The target is the ferredoxin component of the naphthalene 1,2-dioxygenase/salicylate 5-hydroxylase systems of Pseudomonadota, a small electron carrier.

Target sequence: MSNNWIEIINIDDIPEDDVIGVNVSGQNIALYKVDGEVFATDNLCTHGHALLSDGFLEDGEIECPLHQGRFCVKSGKAMSEPLTEDIKTYATRTEGNQVFLAMS

The binder is a nanobody, numbered sequentially along its chain rather than by an antibody scheme.

Starting sequence: QVQLQESGGGLVQPGGSLRLSCAASGSTSNFYYVGWYRQTPGNQRELVATIFEDDDTGYADSLKGRFTISRENAENTVYLQMNSLKPEDTAIYYCKYTLFGVNYRYKKYWGQGTQVTVSS

Predicted starting complex, target first:
Amino acid sequence: MSNNWIEIINIDDIPEDDVIGVNVSGQNIALYKVDGEVFATDNLCTHGHALLSDGFLEDGEIECPLHQGRFCVKSGKAMSEPLTEDIKTYATRTEGNQVFLAMS
Amino acid sequence: QVQLQESGGGLVQPGGSLRLSCAASGSTSNFYYVGWYRQTPGNQRELVATIFEDDDTGYADSLKGRFTISRENAENTVYLQMNSLKPEDTAIYYCKYTLFGVNYRYKKYWGQGTQVTVSS
């Protein structure tokens, strides 16, 4: 049990090796599924101007669709130009088929 | 419940200009952002320009200064001004609205597309 855990989505609604965008408590969040495990970051690219949920996930890195900057979805680290800032990550956990997101 | 109508496409000579419009009907007060995409046969749609609810804008690097996205709230319309058009800009242009939806999911609405042809 966690004070800030929010049940958000069934894991089967997140496509494998892909990304979706969700709005949780007014926050724009990207959810990724990599090898059956769910990761979460802010959805707005730190370079700005586009959503990561419109981008391309490959090998655990999400590529922004507008300027092709890549982040590691597990750590939020900026992996390529033009990015200059890491992106915030959020803890997730799955109980049964339900995905929970930690807000804080 | 949102419907989008693109217009403003057509045939234009290289170096010419076109202004695309994306008129929305229905409630878009909860929109988060609008993107213009383009697509050539056999290829995926390419995001070319974005505008957010706070009027922040973004552009693909390949467009460098030639395209401008804007909106007019009173007309419920988003525009793409395209200048200095080149044959490689030939494509079907689509607008997409992203709105806050239910069950935490964003709702996405696509227009039908408008053809832009740049030909000598």

The site on the target spans strand residues I9, I20 to N23 and N28, loop residues L44, H49 to L51 and P65 to H67, and helical residues D13, S53 and D54. All structures and effects on binding described here are computed, not measured. Each variant is compared with the baseline, the best design up to that point.

## Variant 1

What happens with T28I+D56A+F100W, a mutation in each CDR?

Result: The variant comes out ahead in the prediction and becomes the baseline. Binder W100 keeps the phenylalanine's contact with target N23 and reaches N28 too. A56 rests against target H49, which the aspartate only grazed. Position 28 has no steady contact either way, and binder Y104 loses target V24. The broader ring and closer fit at H49 may help, but no mutation can be credited alone.

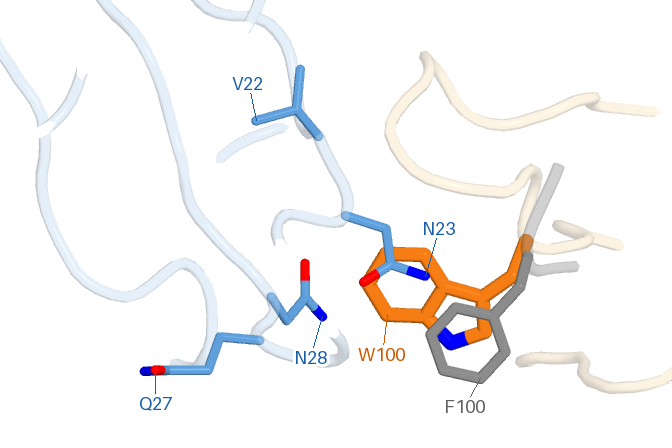
F100W near target V22, N23 and N28, with the old side chain gray, the new one orange and target residues blue. Here and below, any dashes link polar atoms that lie close in one sampled model; the text counts only contacts that most of the models share.

## Variant 2

How does Y104G, which removes a CDR3 ring, fare?

Result: It ties in silico and is not kept. The tyrosine only brushes target G21 to N23, whereas glycine forms a backbone hydrogen bond with N23. Binder Y106 gains a backbone bond to target G21, while D61 loses contact with target H67. The ring appears to contribute little.

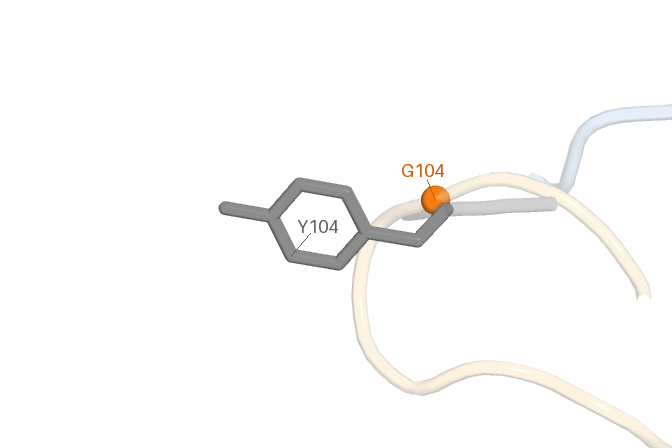
Y104G, with no target residue close enough to draw.

## Variant 3

What does Y33E do in CDR1?

Result: It outperforms the baseline in silico and replaces it. Glutamate lies against target L51, as tyrosine did, but also brings a negative charge near target D54. That would ordinarily be unfavorable, so the contacts do not explain the gain.

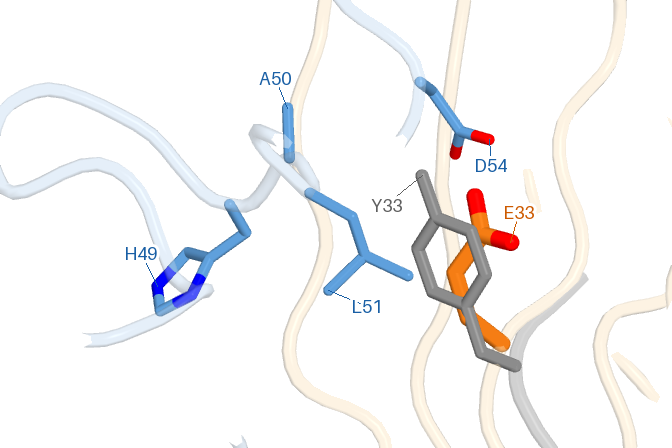
Y33E beside target H49, L51 and D54.

## Variant 4

With E33 in place, what is the effect of Y104G?

Result: The prediction is essentially unchanged, and Y104 stays. Both residues hydrogen-bond to target N23 backbone to backbone, which requires no side chain.

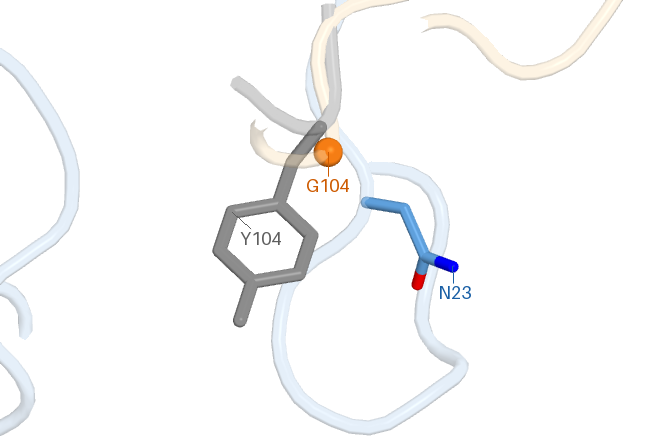
Y104G beside target N23.

## Variant 5

How does K96R, an exchange of positive residues in CDR3, compare?

Result: It comes out behind in the prediction, so lysine remains. Both form a salt bridge with target D54. Arginine's bulkier tip may fit less comfortably, though the contacts show no cause.

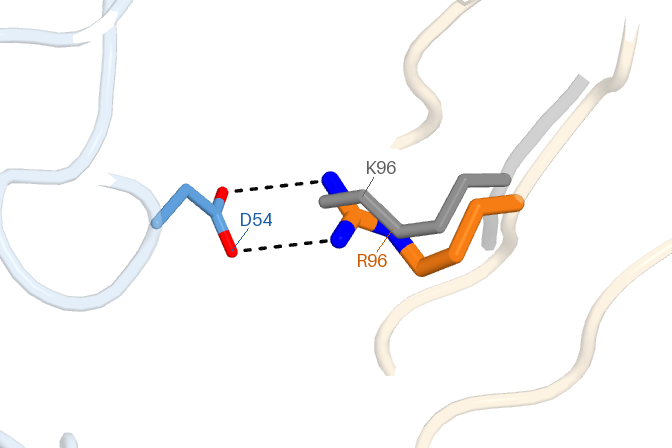
K96R beside target D54.

## Variant 6

What follows from F52V in CDR2?

Result: This variant underperforms in silico and is dropped. Phenylalanine covers target L44, H49, A50 and L51, while valine reaches only H49. Binder T98 picks up L51, but that apparently cannot replace a broad ring on this largely nonpolar patch.

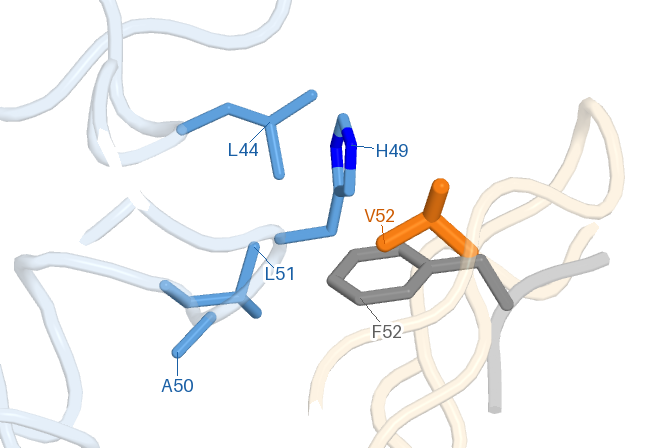
F52V with target L44, H49, A50 and L51.

## Variant 7

What about E33N+G58F+Y59L, across CDR1 and CDR2?

Result: It falls far behind in the prediction and is discarded. No reliable pose emerges, so new contacts cannot be read. In the baseline, E33 meets target L51, G58 skims H49 and L66, and Y59's backbone bonds to H67. A ring at 58 might crowd the interface, but the mutations cannot be separated.

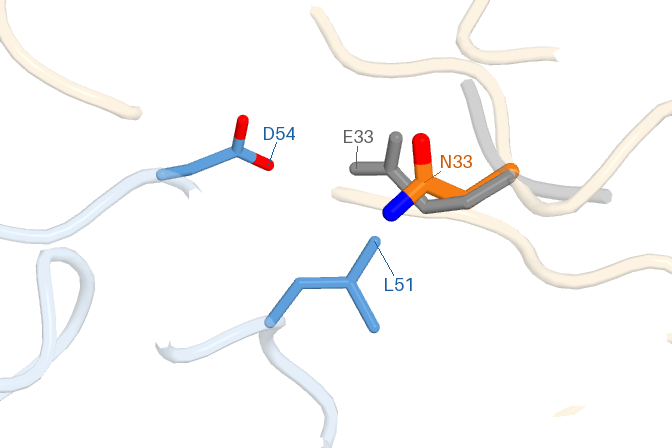
E33N near target L51 and D54, with the variant laid onto the earlier design's pose.

## Variant 8

Where does E33P leave the CDR1 loop?

Result: The design underperforms the baseline in silico, and E33 stays. Proline still touches target L51 and removes the like charge near D54, and binder W100 gains contact with target N28. However, neighboring Y32 loses both N28 and L51, suggesting that proline's constrained backbone shifts the loop.

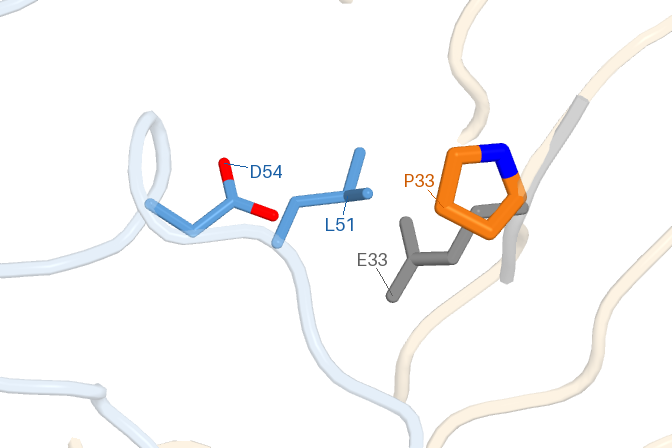
E33P beside target L51 and D54.

## Variant 9

How does CDR2 respond to T50H+G58D+Y59L?

Result: In silico, the variant underperforms by a wide margin and is set aside. Its pose is too uncertain to interpret. Baseline T50 hydrogen-bonds to the backbone of target H49, with G58 and Y59 facing the target's loops nearby. Like variant 7, this one replaces G58 and includes Y59L, which casts suspicion on that pair without isolating either.

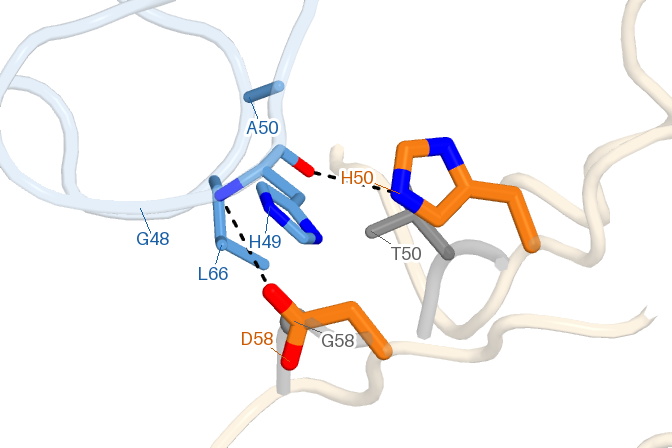
G58D and T50H near target H49, A50 and L66.

## Variant 10

What is the effect of Y106E in CDR3?

Result: It comes out ahead in the prediction and is carried forward. Tyrosine lay against target G21, V22 and N28. Glutamate lies against I20 and G21, keeps the backbone pairing with G21, and adds hydrogen bonds to G21's backbone and to S53. Binder W100 now covers target V22 and N28, and T98 meets L51. Plausibly, glutamate supplies polar anchoring while tryptophan takes over the vacated surface.

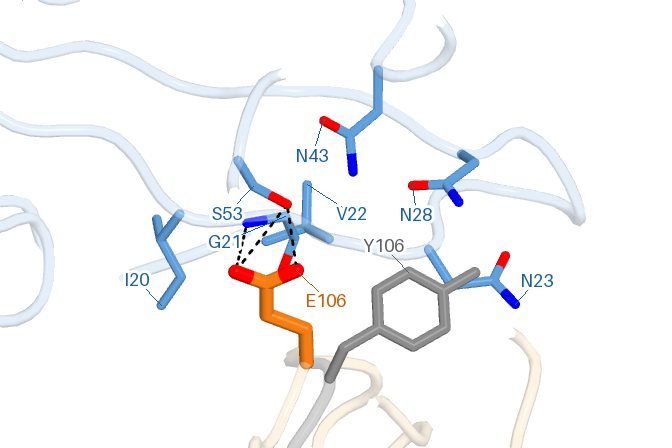
Y106E among target I20, G21, V22, N28 and S53.

## Variant 11

How does N103D, which adds a charge to CDR3, fare?

Result: The prediction stays level, and the baseline stands. Neither residue makes lasting contact with the target, so the charge probably has little to act on.

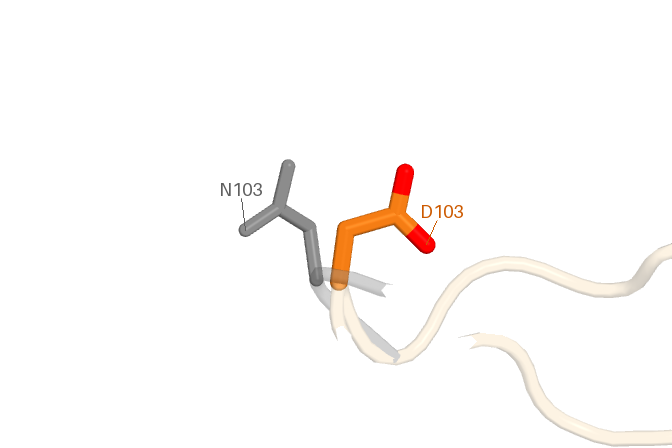
N103D, with no target residue within drawing range.

## Variant 12

What happens when R105V removes a charge from CDR3?

Result: It performs about equally in silico and is not adopted. Arginine rests on target I9 and forms a salt bridge with D13, whereas valine only grazes I9 and I20 to V22. Binder Y37 gains a hydrogen bond to target D54. Either that compensates, or the bridge is worth little.

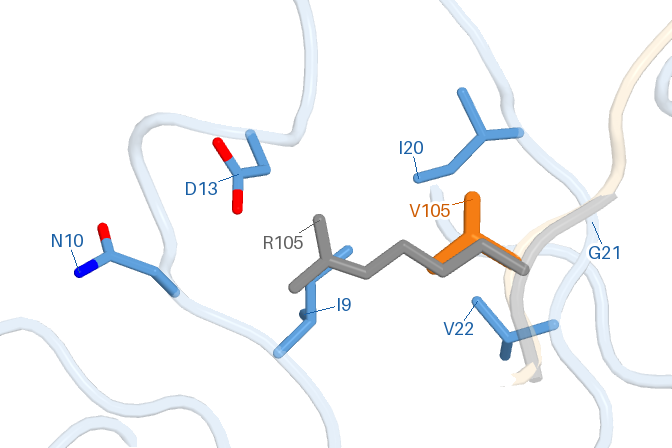
R105V near target I9, D13 and I20 to V22.

## Variant 13

Now that E106 is present, what does Y104G do?

Result: The two designs come out even in the prediction, so tyrosine stays. Glycine gives up side-chain contact with target N23 but preserves the backbone bond, which seems the more relevant interaction.

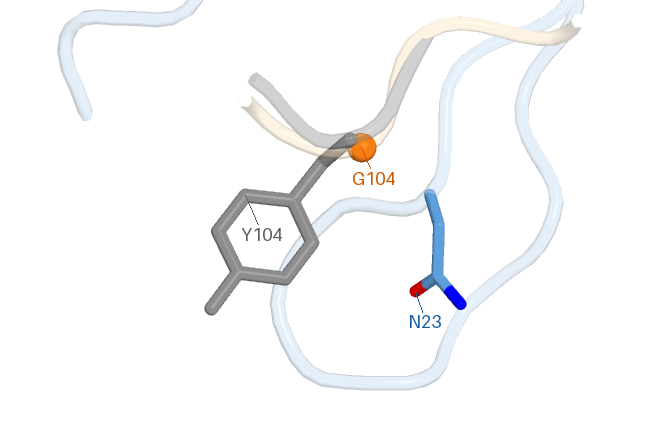
Y104G next to target N23.

## Variant 14

What comes of N30G in CDR1?

Result: There is no appreciable change in silico, and N30 is retained. Neither residue engages the target steadily, and any added loop flexibility appears harmless.

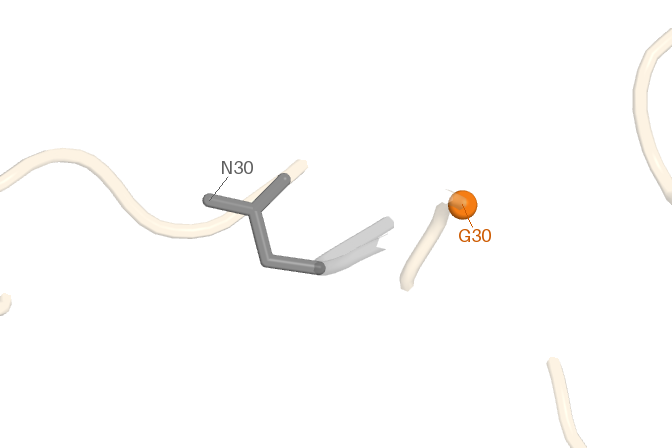
N30G, with the old binder laid onto the new pose and no target residue near enough to show.

## Variant 15

How does Y104N, a smaller polar residue in CDR3, compare?

Result: It matches the baseline in the prediction without replacing it. Asparagine keeps both the backbone bond and the packing with target N23, further suggesting that no ring is needed here.

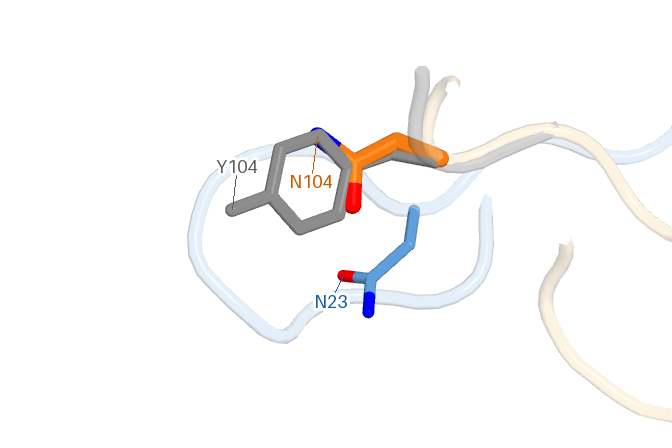
Y104N beside target N23.

## Variant 16

What does E33W+T98W+Y104G do across CDR1 and CDR3?

Result: The combination comes out behind in the prediction and is not kept. Both tryptophans touch target L51, as their predecessors did, and G104 keeps the backbone bond to N23. Binder Y37 gains a bond to target D54, but F52 loses A50 and K108 loses its bond to S53's backbone. Since Y104G alone is neutral, crowding by one or both tryptophans is a reasonable guess.

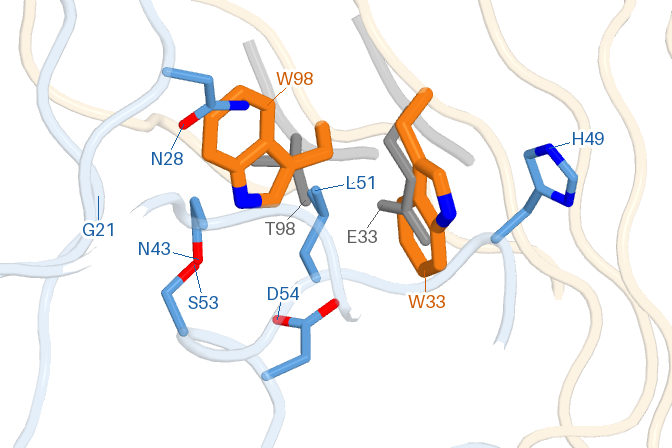
T98W and E33W near target H49, L51, S53 and D54.

## Variant 17

How does the conservative CDR3 mutation R105K fare?

Result: It draws level in silico, leaving the baseline unchanged. Lysine preserves the salt bridge with target D13 and the contact with I9, and also touches I20. Together with R105V, this suggests a tolerant position.

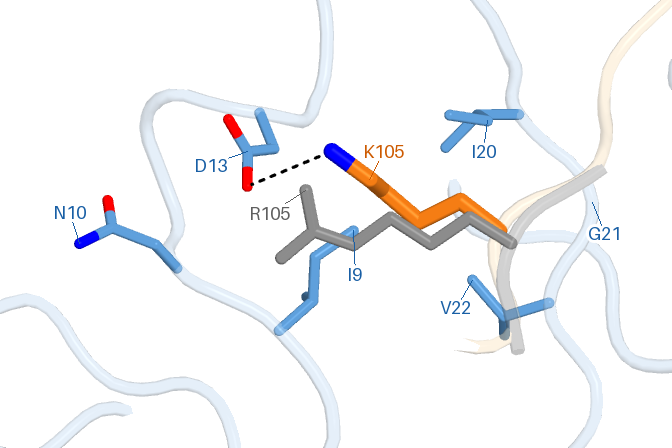
R105K near target I9, D13 and I20.

## What this target wants

The best design is variant 10, carrying T28I+Y33E+D56A+F100W+Y106E. It comes out far ahead of the start in the prediction, with a confidently modelled interface.

Final sequence: QVQLQESGGGLVQPGGSLRLSCAASGSISNFYEVGWYRQTPGNQRELVATIFEDDATGYADSLKGRFTISRENAENTVYLQMNSLKPEDTAIYYCKYTLWGVNYREKKYWGQGTQVTVSS

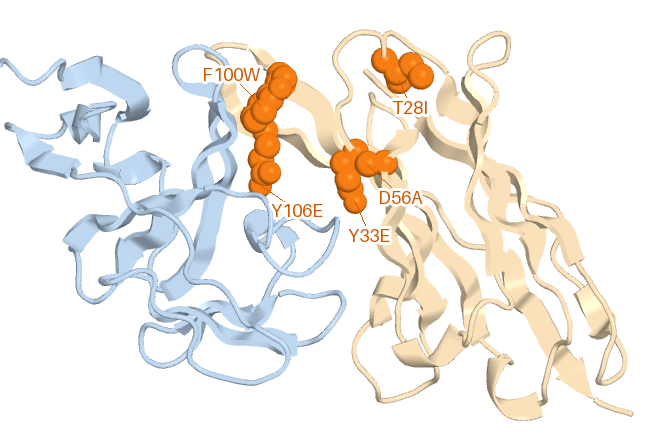
The final complex, with the target pale blue, the binder pale orange and side chains that differ from the start as orange spheres.

The predictions favor a broad ring at binder position 52 over target L44 and H49 to L51, and lysine rather than arginine at 96, pairing with target D54 alongside K108. Along the target's I20 to N23 strand, they favor backbone pairing and a glutamate at 106 that also reaches S53. Binder W100 covers that strand and N28, although its benefit is never tested alone. At 33, glutamate is preferred to tyrosine or proline despite the nearby D54.

Binder positions 30, 103, 104 and 105 tolerate the substitutions tried, with no predicted gain. The predictions argue against shrinking F52, placing proline at 33, or adding tryptophans at both 33 and 98 around target L51. They also favor leaving T50, G58 and Y59 intact along the target's H49 and H67 loops, since both combinations that alter this group lose a reliable pose.